User: The target is the bacterial CRISPR-associated endoribonuclease Cas2.

Target sequence: MGSQFIVVVYDISNDKRRTKLHNALLDHGTPVQYSVFECLLDEDGLARMKRAVGKIIRPRVDRVRYYYLCQSCLKKVEITSGVEVLSEEQVIVV

Starting nanobody sequence: DVQLVESGGGLVQPGGSLRLSCAASESISNIGPVAWYRQGPGEQRELVAVITLRGRTTYADSVKGRFTISRDNAKNMVYLLMSNLRPEDTAVYYCNRNFFDPWGQGTQVTVSS

Backbone model:
């Protein structure tokens, strides 16, 4: 099972559509900030998430970004709120 | 910050069963997917099972057919029912919602005769 870490960042102009997207993304990842989700998904999960996003957004006015982070990049992530620092040995095996 | 606390580990014979519990500090209806991970001696932490908010499940190949993840939103619990346990299932088991959230102490599962 191959899993990818994806950061989803969105800018949705319509309030109802933004709420609908947030609620849909709760089935796929963790809301970490306003309009930011962190997701750990295999290939099928990623496809399902992208389909759910596509059903809600209007591409002419809405913006969604997917950032795919590799394992080495994940080790460099810094969080200011005092979350436990990951050890060098914490690697998610796919 | 949501805190997840693991329990239910222990010593079990090969072929046995054990149910692990993951208790959340706030409603799990609002935190998205929850996953179980495990880390054996000298091994990297590996993903075991995931359950989404709507109940979709995904399993590592090594545990398919033997492990069942479930969630009880009313009790703020996620469970891992482990059946037909093998010595290679020996590990510390952790539950977490997000890779960067704090990891708990885990719960030790030891499978030996």

Reply: Every structure and binding outcome here is a computational prediction, and none comes from an assay.

User: Numbering each chain sequentially, the first trial mutates binder Pro33 to Ile and Arg97 to Ile. How does predicted affinity change?

Reply: Predicted affinity falls sharply. Pro33 in CDR1 rests against target Asp27, His28 and Gly29, while Arg97 in CDR3 touches target Thr30 and makes a backbone hydrogen bond to it. The variant has no reliable pose, and neither mutation can be blamed alone. The starting nanobody remains the working design.

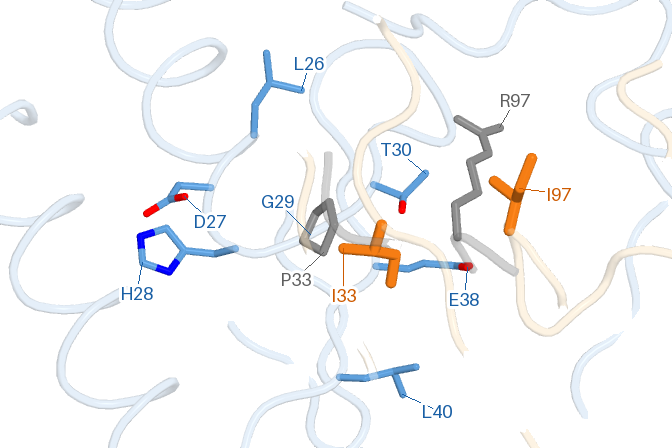
Pro33 to Ile and Arg97 to Ile near target Asp27 and Thr30, with old side chains gray, new ones orange and target residues blue. The close-ups each come from a single predicted structure, whose polar contacts are dashed; only those that persist from model to model count as bonds in the text.

User: How does Arg56 to Leu fare against the working design?

Reply: It is predicted to fare far worse. Arg56 in CDR2 lies against target Arg48 despite their shared positive charge. Leucine removes that repulsion, yet the variant cannot be placed with confidence, suggesting that arginine's reach or polar tip matters more.

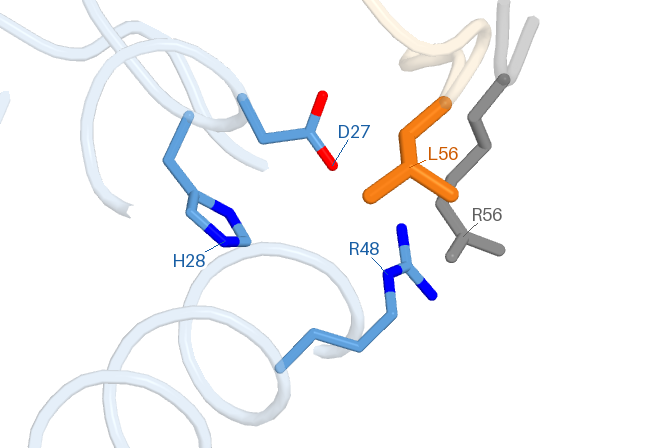
Arg56 to Leu near target Asp27, His28 and Arg48.

User: State how Arg56 to Tyr alters the interaction.

Reply: The predicted interaction is diminished. An aromatic ring could in principle stack against target Arg48, but no dependable pose shows it replacing the old contact. Arg56 stays.

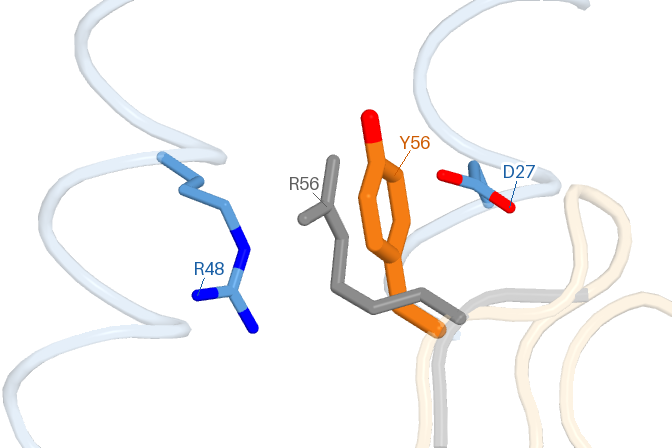
Arg56 to Tyr near target Asp27 and Arg48.

User: Does Phe100 to Gly outperform the working design?

Reply: No, it is predicted to underperform badly. Phe100 in CDR3 sits in a hydrophobic patch formed by target Phe5, Leu74, Val77, Ile79 and Leu86. The variant's placement is uncertain, but glycine presumably leaves this patch uncovered.

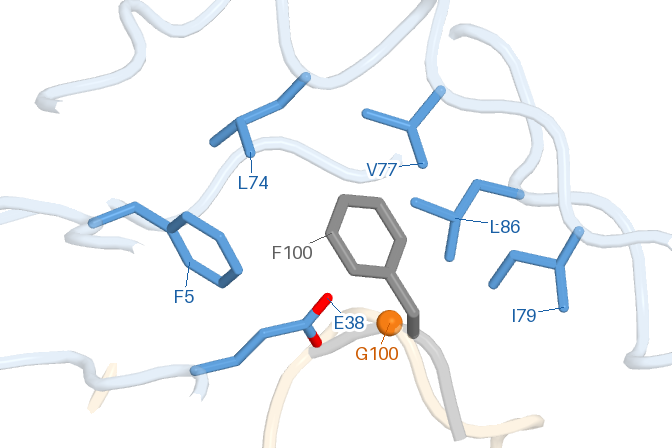
Phe100 to Gly, laid onto the earlier pose, near target Phe5, Leu74 and Val77.

User: With Arg54 to Ser and Phe99 to Leu, would binding suffer?

Reply: No, predicted binding would improve. In CDR2, Ser54 keeps the backbone hydrogen bond to target Asp27 and replaces arginine's packing there with a side-chain hydrogen bond, a natural pairing of hydroxyl and carboxylate. In CDR3, Leu99 retains phenylalanine's contacts with target Phe5 and Ile92 but drops Leu74 and Leu86. Either mutation could be responsible, and both enter the working design.

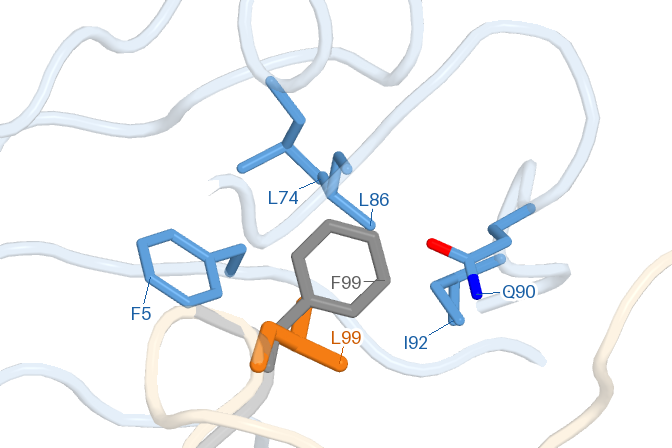
Phe99 to Leu near target Phe5, Leu74, Leu86 and Ile92.

User: Is binding preserved, improved or reduced after Ser29 to Trp?

Reply: It is roughly preserved in the prediction. Ser29 in CDR1 only grazes target Leu26, and tryptophan finds no lasting contact, so this position seems peripheral. Ser29 stays.

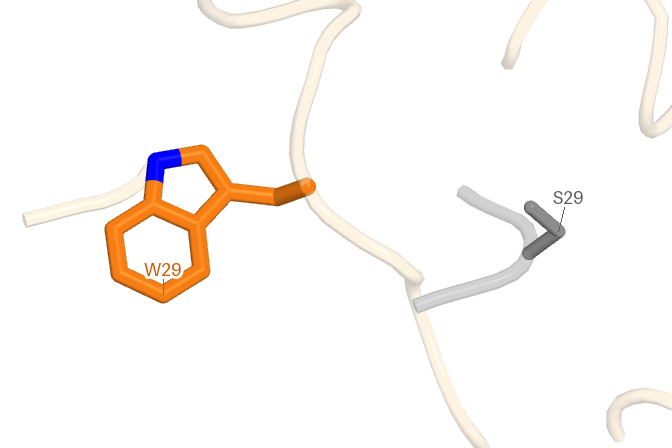
Ser29 to Trp, with the old binder laid onto the new pose and no target residue near enough to draw.

User: Describe the change in predicted affinity from Pro33 to Arg with Thr58 to Leu.

Reply: Predicted affinity drops steeply, and no trustworthy pose emerges. Thr58 in CDR2 merely brushes target Met1 and Asp42, so losing proline's fit against target Asp27 through Gly29 is the likelier cause, though the trial does not isolate it.

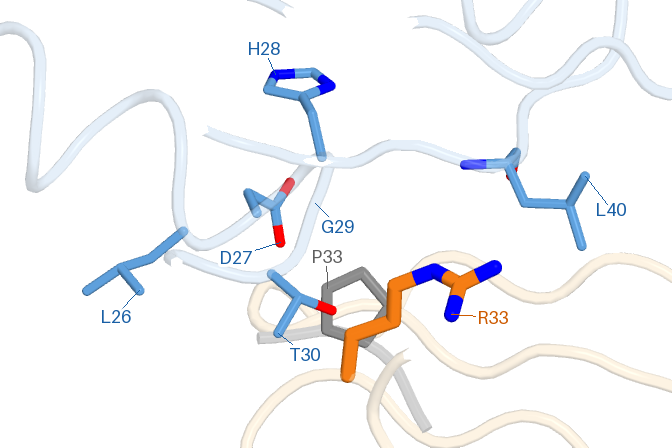
Pro33 to Arg, laid onto the earlier pose, near target Asp27, His28 and Gly29.

User: How does Arg56 to Asp compare with the working design?

Reply: It fares far worse in the prediction. In the working design, Arg56 forms a salt bridge with target Asp27 as well as touching target Arg48. Aspartate might attract that arginine, but it is short and could repel Asp27. This is only an inference, since the variant's pose is unresolved.

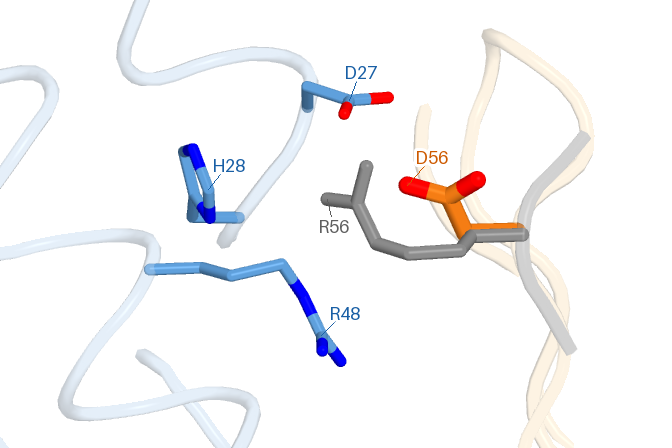
Arg56 to Asp, laid onto the earlier pose, near target Asp27 and Arg48.

User: How do Leu53 to Arg and Asp101 to Glu alter the interaction?

Reply: The modelled interaction is enhanced. Arg53 in CDR2 keeps leucine's contact with target Leu26 and the backbone hydrogen bond to Asp27. It stops packing against Asp27, but its long, polar side chain hydrogen-bonds to the backbone of target Asn23. In CDR3, Glu101 skims target Thr30, where aspartate had no stable contact. The new hydrogen bond may explain the gain, though the mutations are not tested apart. Both are carried forward.

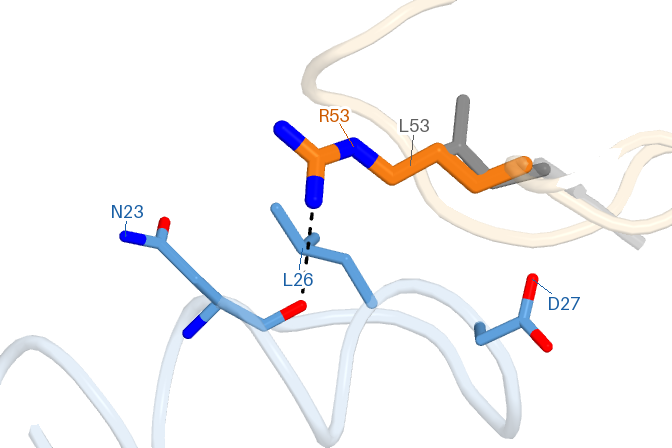
Leu53 to Arg near target Asn23, Leu26 and Asp27.

User: Does Pro33 to Met with Arg97 to Phe outperform the working design?

Reply: No, its predicted binding is far weaker. Met33 touches target Gly29 and Leu40, giving up Asp27 and His28. Phe97 keeps the backbone hydrogen bond to target Thr30 but loses the packing there. Binder Arg53 also loses its bond to target Asp27, and binder Asn98 its contact with Thr30. New contacts from binder Arg56 and Leu99 apparently do not compensate.

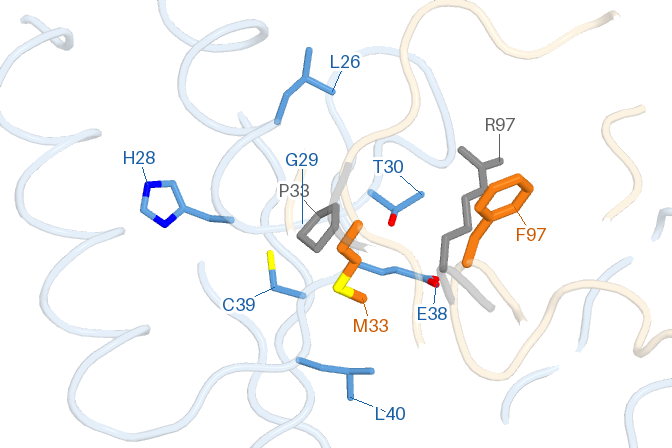
Pro33 to Met and Arg97 to Phe near target Gly29, Thr30 and Leu40.

User: If Thr52 to Lys and Phe100 to Tyr were made, would binding suffer?

Reply: Yes, predicted binding would suffer greatly. Lys52 in CDR2 still touches target Asp27 but loses threonine's hydrogen bond to it. It also brings positive charge near target Arg48, against which binder Arg56 no longer packs. Tyr100 adds a hydroxyl to a greasy site, keeping target Phe5, Leu74 and Val85 but losing Val77 and Ile79. Either mutation could be costly.

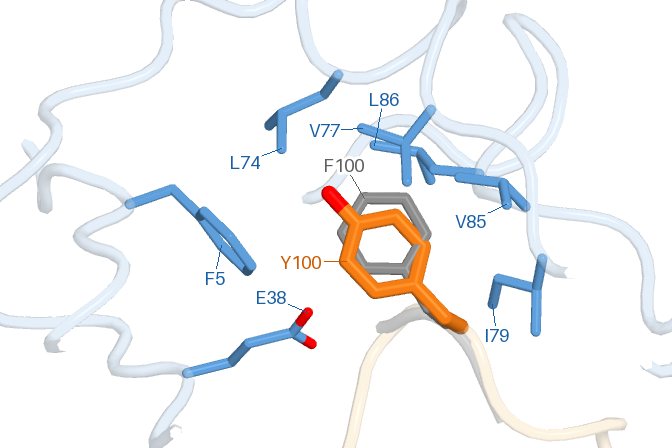
Phe100 to Tyr near target Phe5, Leu74, Val77 and Ile79.

User: Is binding preserved, improved or reduced following Arg56 to Asp with Leu99 to His?

Reply: Predicted binding is greatly reduced. Asp56 loses target Arg48 and finds no steady partner. His99 leaves target Phe5 for Thr30 and Glu38, hydrogen-bonding to the latter, while binder Asn98 loses both of those partners. Binder Thr52 also loses its bond to target Asp27. Asp56 is already very damaging alone, so histidine's share is unclear.

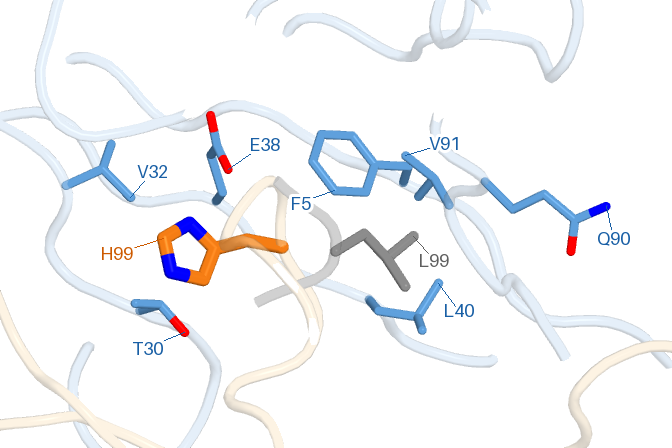
Leu99 to His near target Phe5, Thr30 and Glu38.

User: What happens to predicted affinity with Phe100 to Leu?

Reply: Predicted affinity rises. Leucine keeps target Phe5, Leu74 and Val77 while releasing Ile79 and Val85. In the binder's framework, Arg45 gains contact with target Ile92 and a backbone-to-backbone hydrogen bond with Val93, which binder Glu46 now touches too. A smaller hydrophobic side chain may cover enough of the patch while letting the framework settle against the target's tail. Leu100 joins the working design.

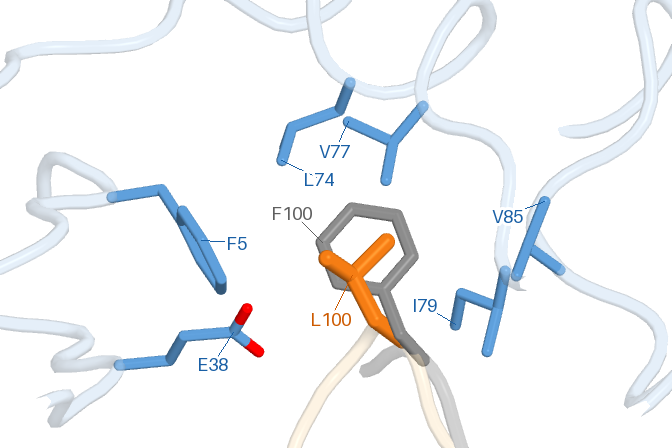
Phe100 to Leu near target Phe5, Leu74 and Val77.

User: How does Thr52 to Tyr with Leu100 to Phe fare?

Reply: It is predicted to fare worse. Tyr52 gives up threonine's hold on target Asp27, instead bonding to the backbone of target Leu40 and touching Leu41. Phe100 regains target Ile79. Binder Arg53 gains contacts, but binder Pro33 and Glu46 lose target Asp27 and Val93, respectively. Since this trial reverses a favorable mutation, tyrosine's own effect is uncertain.

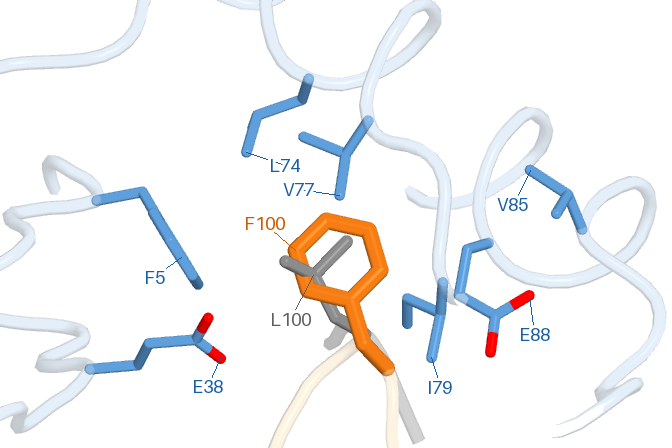
Leu100 to Phe near target Phe5, Leu74, Val77 and Ile79.

User: State how Asn30 to Asp and Arg53 to Phe alter the interaction.

Reply: The computed interaction is severely diminished. Phe53 retains the backbone hydrogen bond to target Asp27, but its ring cannot bond to target Asn23, and the packing against Leu26 disappears. In CDR1, Asn30 lightly touches target Leu26 and Pro31, and Asp30 only Leu26. Position 53 is the likelier cause, though the added charge may contribute.

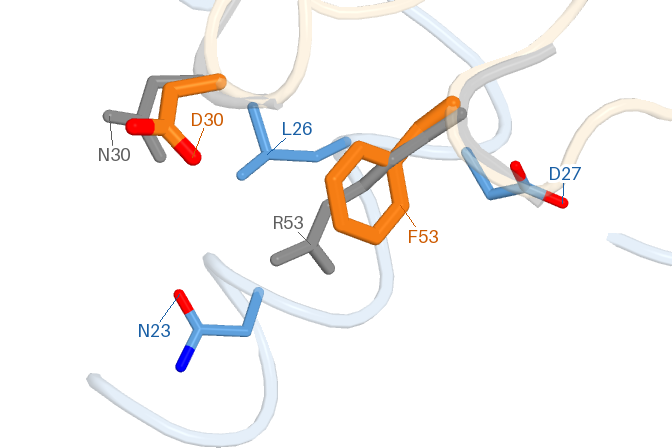
Arg53 to Phe and Asn30 to Asp near target Asn23, Leu26 and Asp27.

User: Does Tyr59 to Glu outperform the working design?

Reply: No, they are predicted to perform about alike. Tyr59 in CDR2 hardly reaches target Met1, and glutamate makes no consistent contact. Binder Arg53 loses its bond to the backbone of target Asn23 without evident cost, which cautions against giving that bond too much credit. Tyr59 stays.

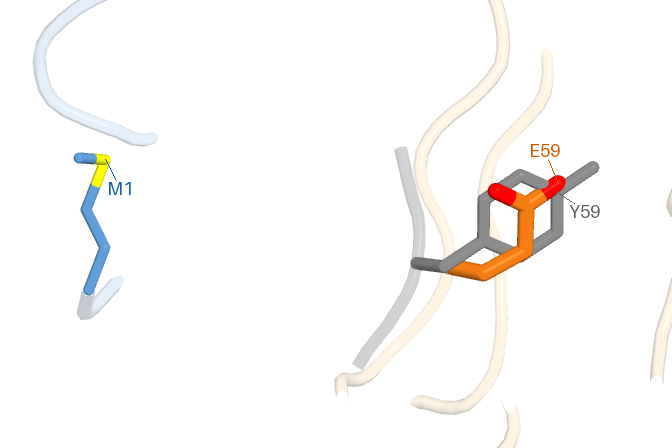
Tyr59 to Glu near target Met1.

User: Which design is best overall?

Reply: It is the one carrying Leu53 to Arg, Arg54 to Ser, Phe99 to Leu, Phe100 to Leu and Asp101 to Glu. It is predicted to bind far better than the starting nanobody, with a confidently modelled interface.

Final sequence: DVQLVESGGGLVQPGGSLRLSCAASESISNIGPVAWYRQGPGEQRELVAVITRSGRTTYADSVKGRFTISRDNAKNMVYLLMSNLRPEDTAVYYCNRNLLEPWGQGTQVTVSS

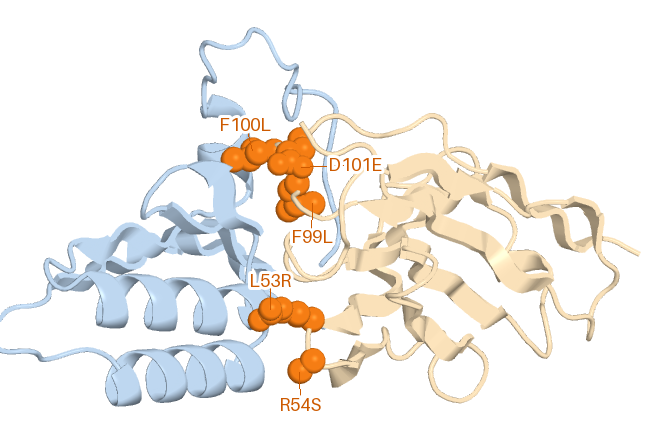
The final complex, with the target pale blue, the binder pale orange and the mutated side chains as orange spheres.

User: What does this target want from a binder?

Reply: The predictions favor a polar grip on target Asp27, with small hydroxyl side chains at binder positions 52 and 54, and arginines at 53 and 56. Binder Pro33 fits against target Asp27 through Gly29, while binder Arg97 and Asn98 hold target Thr30, with Asn98 also bonding to Glu38.

Around target Phe5, they favor medium-sized hydrophobic side chains at binder positions 99 and 100, with the clearest evidence for leucine at 100. The binder's framework contributes too, as Tyr37 and Gln44 through Leu47 line the target's tail from Val91 to Val94.

They argue against glycine at 100, and against leucine, tyrosine or aspartate at 56, despite arginine's apparent charge clash there. Replacing Pro33, Thr52, Arg53 or Arg97 also looks risky, though that evidence comes from paired mutations. The mutations tried at peripheral positions 29 and 59 offer no predicted gain.